Substitutions in a minibinder directed at HU-beta

The target is the bacterial DNA-binding protein HU-beta.

Target sequence: MNKAELVEAISTAADLPKVTAARVLDAFTASVTTALQQGNDVSLVGFGTFTVKERAAREGRNPQTGAAIQIAAAKLPGFKPGKGLKDALK

Starting binder sequence: SLEEIVEEMEVSEENVKKFFNKLARELRKKAGGDKVVIEIINALAGASKSAAIGAAKNPKMSPKEVKKEMKKHARLIESLVDEMVEEKKKKQ

A model of the two together, with the target as the first chain:
């Protein structure tokens, strides 16, 4: 399912024109992206939580030379399913 | 108005939460019991609240910049809710 197909599904489920459903979807994904960029999770009760965790910078080793190397910090997006979603898949 | 409320508030995580929680409550009243529209409102307001809390906690953002972000989110959500409600009236 691509974005256009998802917009059509939202349009059908909500009984809204496709253009309205697309605006809703775009606003939602943009807001989630902004929240995660700011380090905050987005929890949807009964569905799940869009998460962000920071992986600290750390030291690794060059496997060929044994020399220390730096592995950069990163922000790692994720998703933690809620009970309602998990139960729906049973 | 939403803009006057935001301009007069003291920026803090608590006040940002209170603002978006109140906004969501008011917008849900417009949904007229439509469960799907209510769920959309909850999702949009929740995501916007998290984004605005992040902005309020960012030491590189001034209170004025945080208020600008809050107003942007609030206007967008209000506009979308008004559009959804209007479209529902046309189809019902």
């Amino acid at each position: 399912m691509n974005k256009a197909e998802l917009v059509e599904a939202i349009s059908t489920a909500a009984d809204l024109p496709k253009v309205t459903a697309a605006r809703v979807l775009d606003a939602f994904t943009a807001s989630v992206t902004t929240a995660l960029q700011q380090g905050n999770d987005v929890s949807l009760v009964g569905f799940g939580t869009f998460t962000v965790k920071e992986r600290a910078a750390r030291e690794g080793r060059n496997p060929q030379t044994g020399a220390a190397i730096q592995i950069a910090a990163a922000k790692l997006p994720g998703f933690k399913p809620g009970k309602g979603l998990k139960d729906a898949l049973k | 108005s939403l803009e006057e409320i935001v301009e007069e508030m003291e920026v803090s995580e608590e006040n940002v939460k209170k603002f978006f929680n109140k906004l969501a409550r008011e917008l849900r009243k417009k949904a007229g019991g439509d469960k799907v529209v209510i769920e959309i409102i909850n999702a949009l307001a929740g995501a916007s609240k998290s984004a605005a809390i992040g902005a309020a906690k960012n030491p590189k953002m001034s209170p004025k910049e945080v208020k600008k972000e809050m107003k942007k989110h609030a206007r967008l959500i209000e506009s979308l809710v008004d559009e959804m409600v209007e479209e529902k009236k046309k189809k019902q």

All structures and binding outcomes described here come from prediction, and none has been measured.

The variant A47F/A51F/K57L/N58L is predicted to bind far worse than the starting design. Originally, binder A47 and A51 on helix 3 lie against target S31 and T34/A35, respectively, while binder K57 and N58 only graze target N40 and Q38. The variant cannot be placed reliably on the target. Two phenyl rings may be too bulky for sites that held methyl groups. The starting design remains the current lead.

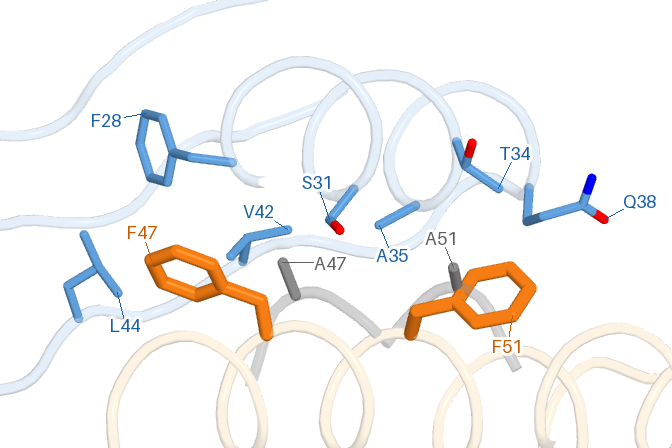
A47F/A51F near target F28, S31, T34 and A35, with old side chains in gray, new ones in orange and target residues in blue. Here and below, any dashes link polar atoms that lie close in one sampled model; the discussion ignores those that don't recur across predictions.

V36L/A47H is predicted to diminish binding sharply. In the current lead, binder V36 rests on target A14 and binder A47 on target S31, but no dependable complex emerges after the substitutions. Histidine may crowd the helix contact or bury unpaired polar atoms, although the longer leucine could also contribute.

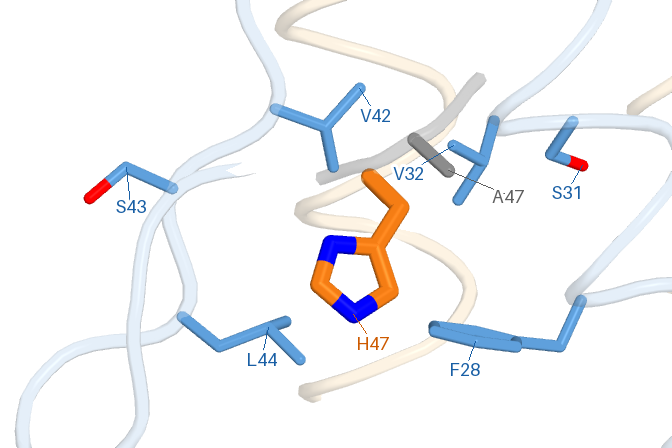
A47H with target F28, S31, V32, V42 and L44.

With A51F/L76I/L80Y/M84Y, the design is predicted to bind much more weakly. Binder L76, L80 and M84 form a nonpolar strip on helix 4 that covers target A27, R23/V24 and L16, respectively. The variant's binding mode is uncertain. Three new aromatic rings, including one where binder A51 meets target T34/A35, plausibly hold the helices away from the target.

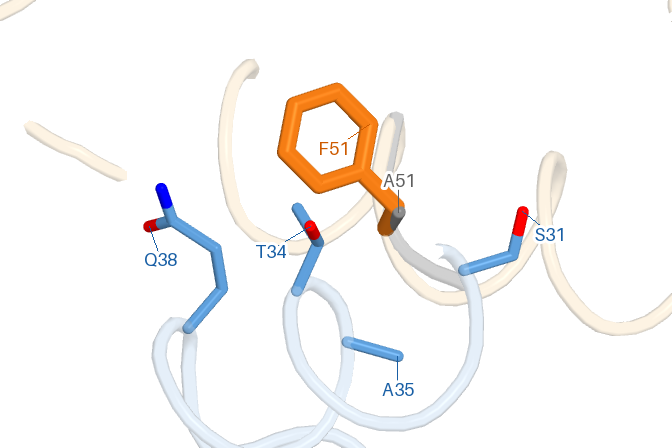
A51F, with the variant superimposed on the earlier design's pose, beside target S31, T34, A35 and Q38.

A47G/S50N/L80V is also predicted to bind far worse. Binder S50 ordinarily makes a backbone hydrogen bond with target N40 and bonds to the backbone of target D41. Without a trustworthy model of the variant complex, the causes are conjectural: asparagine may disturb this geometry, glycine may loosen helix 3, and the shorter valine may cover target R23/V24 less well.

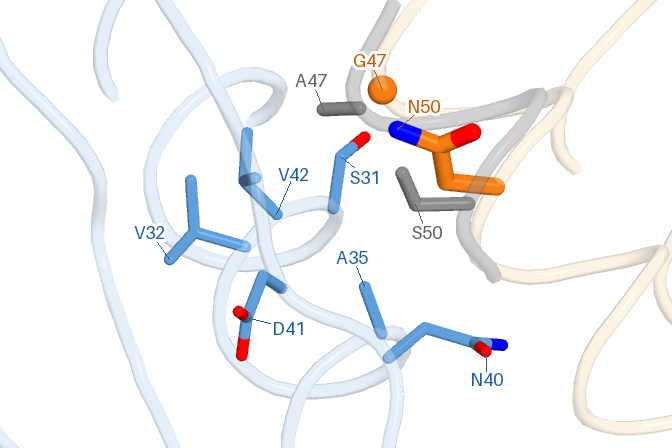
S50N and A47G with target S31, N40, D41 and V42.

I40L/L76E/E83N/M84W is predicted to diminish binding greatly, and yields no well-defined complex. In the current lead, binder E83 hydrogen-bonds to target T20 and forms a salt bridge with target R23, which neutral asparagine cannot retain. The other substitutions reshape the contact with target V24, put a charge where leucine met target A27, and add bulk at target L16. Any of these could be responsible.

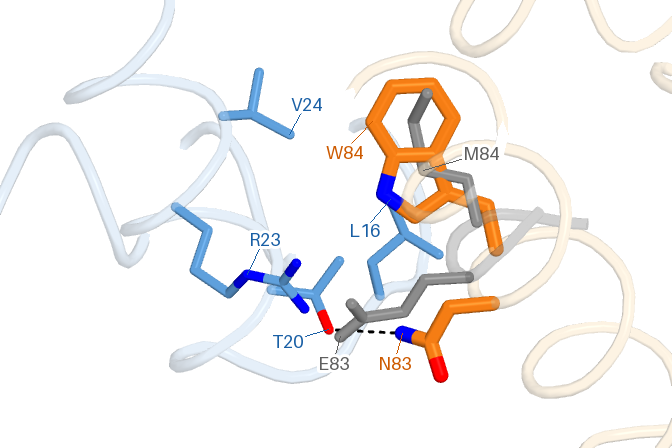
M84W and E83N with target L16, T20, R23 and V24.

V36S/I53V is predicted to bind better than the starting design and becomes the current lead. Binder S36 sits against target A14 as valine did, and binder V53, like isoleucine, makes only glancing contact with target N40. The contacts at these positions do not explain the gain, and neither substitution can be credited alone.

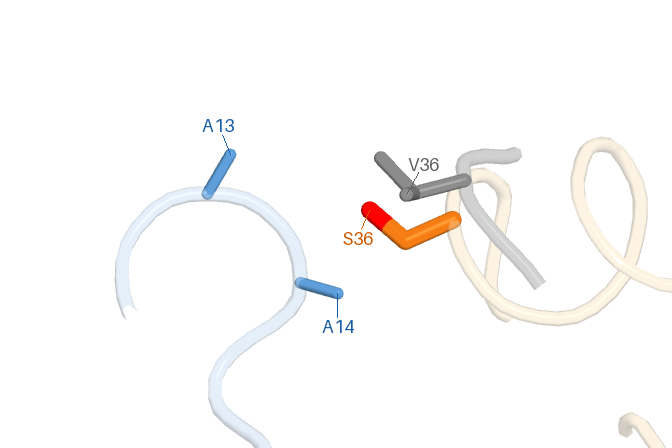
V36S beside target A13 and A14.

Made on this background, V53A/L76A/K91L is predicted to bind worse and is not retained. Binder K91 forms both a salt bridge with target D15 and a hydrogen bond to its backbone, whereas leucine merely lies against it. Binder A76 loses the steady contact that leucine made with target A27, while binder A53 stays marginal at target N40. The missing polar bonds are a plausible cost, possibly compounded by reduced packing.

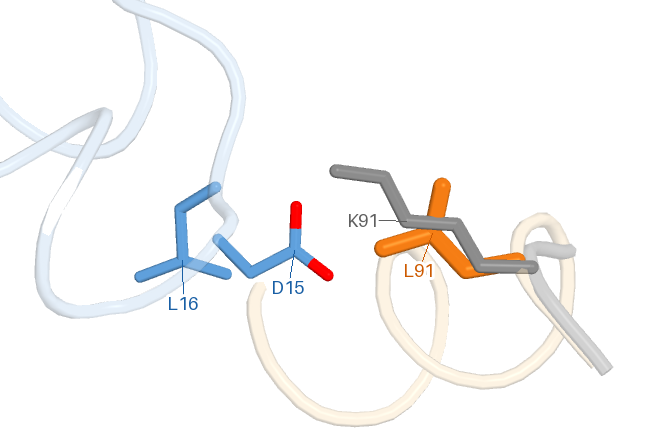
K91L beside target D15 and L16.

A43M/A45V/E87A is predicted to boost binding, and all three substitutions are carried forward. Binder M43 keeps the contact with target F28, where its longer, flexible side chain may fit the aromatic ring more fully. Binder A87 still meets target P17, and binder position 45 has no persistent target contact before or after. The gain comes even though binder L76 draws back from target A27 and binder K91 loses its hydrogen bond to the target D15 backbone.

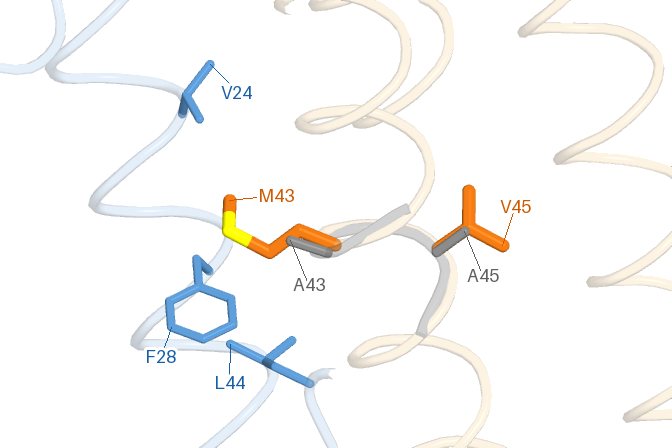
A43M/A45V with target V24, F28 and L44.

The variant L2F/E69L/L76T/K90A is predicted to bind more tightly and takes over as the current lead. Binder positions 2 and 90 remain without steady target contacts, L69 now brushes target T34, and T76, like the leucine it replaces, only skims target A27. Elsewhere, binder H73 gains packing and a hydrogen bond at target S31, binder A47 gives up its contact there, and binder A55 settles against target Q38. This suggests an indirect benefit from a shift in how the helices sit.

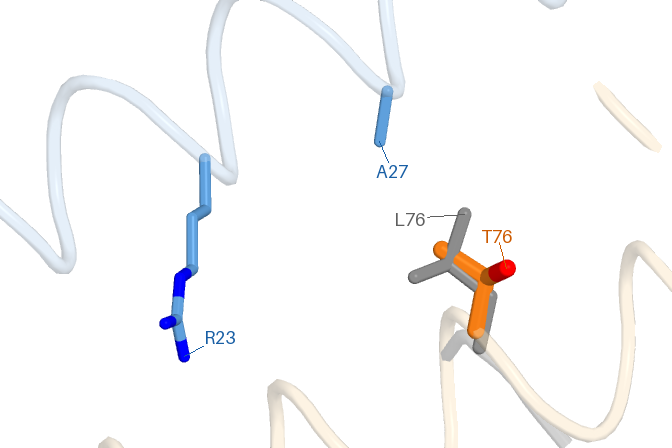
L76T with target R23 and A27.

A55Q/K91Y is predicted to bind far more weakly than the current lead. Binder Q55 preserves the contact with target Q38, and binder Y91 still lies on target D15 but cannot form lysine's salt bridge. Binder H73 also loses its packing and hydrogen bond at target S31, and binder K88 its bond to the target D15 backbone. As with K91L, the result is consistent with a preference for positive charge here, although the larger residue at binder position 55 may share the blame.

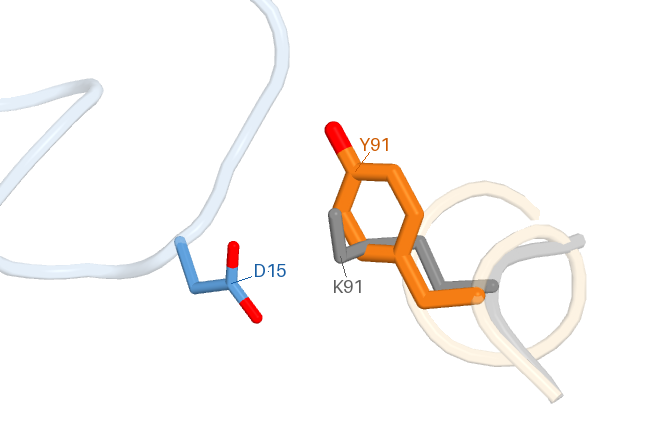
K91Y beside target D15.

S36V/M43K/L80V/A87E is predicted to diminish binding severely. All four binder positions keep their target partners, and binder K43 reaches target L44 as well as F28. Binder A47 regains target S31, while binder K88 loses its hydrogen bond to the target D15 backbone. Placing a charged lysine against two hydrophobic residues is probably costly, and valine may fill the space over target R23/V24 less well. The effects of the two reversions cannot be separated from these.

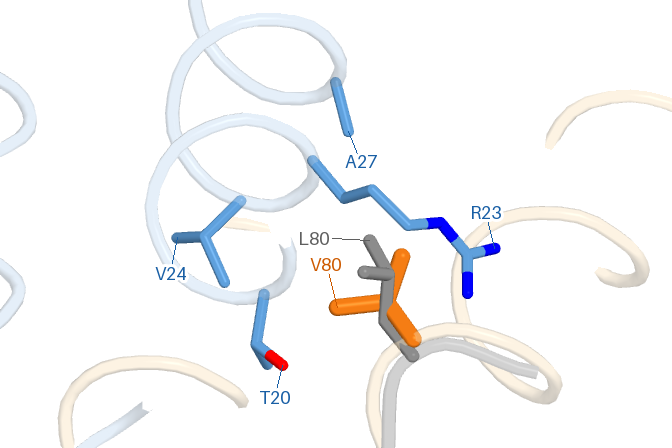
L80V with target T20, R23, V24 and A27.

Carrying S36V/M84Y, the design is predicted to bind much worse. The current lead has binder S36 on target A14 and binder M84 on target L16, whereas the variant has no credible docked arrangement. Valine at position 36 was compatible with a defined interface in earlier designs, so suspicion falls on the tyrosine, whose rigid ring may not fit where methionine can bend.

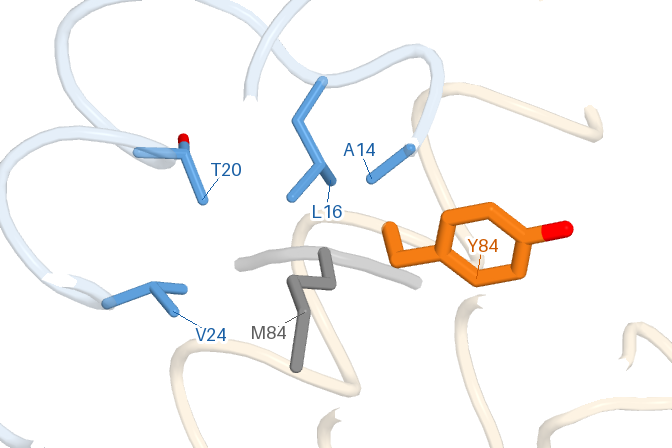
M84Y with target A14, L16, T20 and V24.

V16I/M43V/A47I/T76L is predicted to bind more weakly, leaving the current lead in place. Binder I47 extends alanine's contact with target F28 to S31, V32 and V42. Binder V43 stays on target F28, binder L76 and L69 close in on target A27 and T34, and binder position 16 remains outside the interface. However, the hydrogen bond between binder H73 and target S31 disappears. The added packing may not compensate for that loss, or for the lower helix propensity of the β-branched residues at 43 and 47.

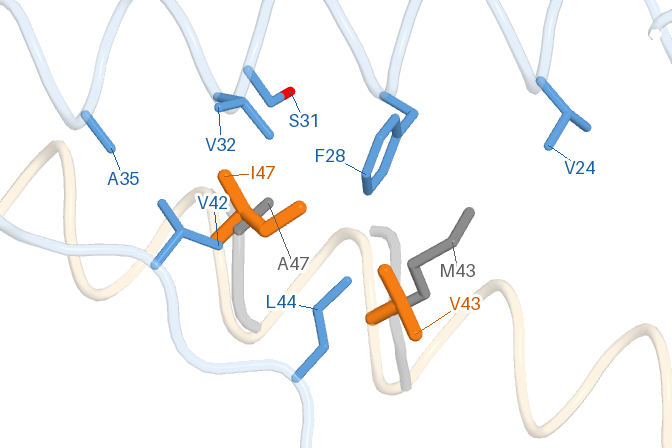
A47I and M43V with target F28, S31, V32 and V42.

L44F/E83D/K88R is predicted to diminish binding drastically. In the current lead, binder L44 covers target A27/F28, binder E83 engages target T20/R23, and binder K88 lies along target L16 while bonding to the backbone of target A14 and D15. The variant's contacts cannot be assigned with confidence. Both charges are conserved, so the shorter reach of aspartate, the broader tip of arginine or the bulk of phenylalanine may be at fault.

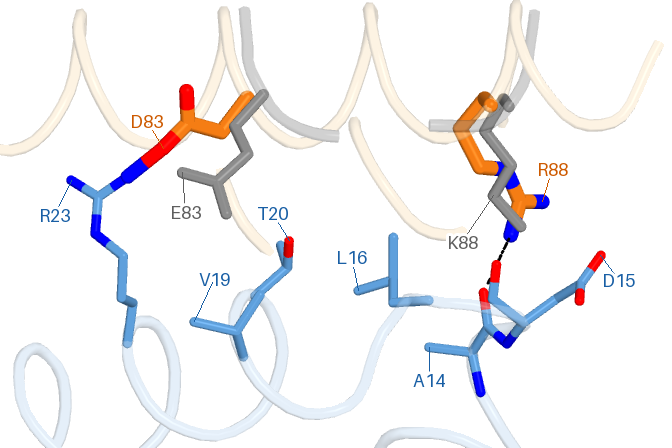
K88R and E83D with target A14, D15, L16, T20 and R23.

The combination A51E/M61E/K88L is predicted to bind far worse and gives no reliable orientation on the target. Glutamate adds size and charge where binder A51 fits against target T34/A35, and leucine cannot donate the side-chain hydrogen bonds of binder K88. Either seems a likelier cause than the change at binder M61, a loop residue that scarcely reaches target Q38.

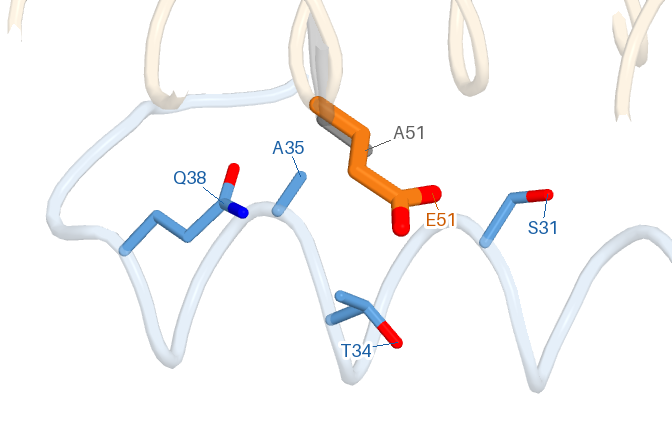
A51E with target S31, T34, A35 and Q38.

V6A/I38T/E86A is predicted to leave binding essentially unchanged and is not adopted. None of these binder positions holds a lasting contact with the target before or after substitution, which is consistent with the neutral outcome.

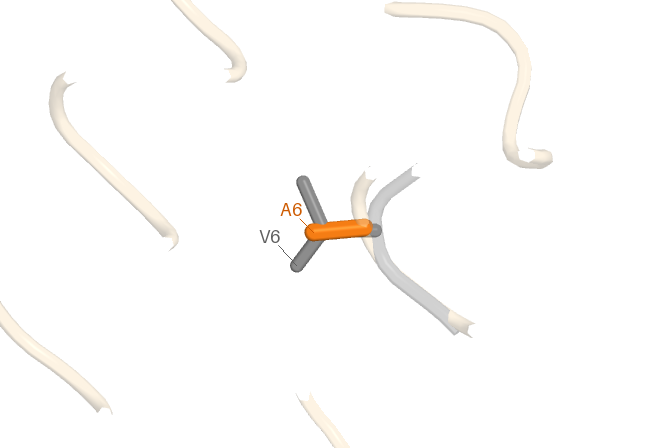
V6A, with no target residue near enough to be drawn.

The best design overall combines V36S/I53V, A43M/A45V/E87A and L2F/E69L/L76T/K90A. It is predicted to bind far better than the starting design, and its interface is modelled with confidence.

Final binder sequence: SFEEIVEEMEVSEENVKKFFNKLARELRKKAGGDKSVIEIINMLVGASKSAAVGAAKNPKMSPKEVKKLMKKHARTIESLVDEMVEAKKAKQ

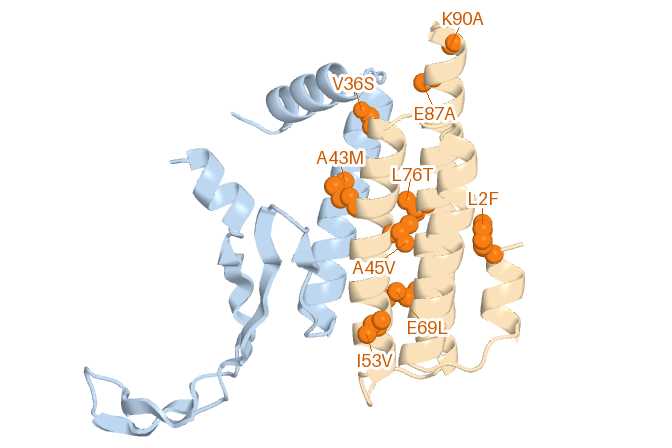
The whole final complex, with the target in pale blue, the binder in pale orange and side chains that differ from the start as orange spheres.

Against this target, the predictions favor a nonpolar core of aliphatic and methionine side chains on helices 3 and 4. Binder I40, M43, L44, L80 and M84 cover target L16, V24, A27 and F28, while alanines at binder positions 47, 51 and 55 allow a close approach to target F28, T34/A35 and Q38. Small residues at binder positions 36 and 87 suffice at target A14 and P17. Around the core, the favored polar pairs, binder residue first, are S50 with N40/D41, N58 with Q38, H73 with S31, E83 with T20/R23, K88 with the A14/D15 backbone, and K91 with D15.

The predictions disfavor variants with larger side chains at binder positions 47 or 51, aromatic rings at 44, 80 or 84, valine at 80, charge at 43 or 51, or replacements for E83, K88 or K91. Because every variant carries several substitutions, these preferences at individual positions remain inferences.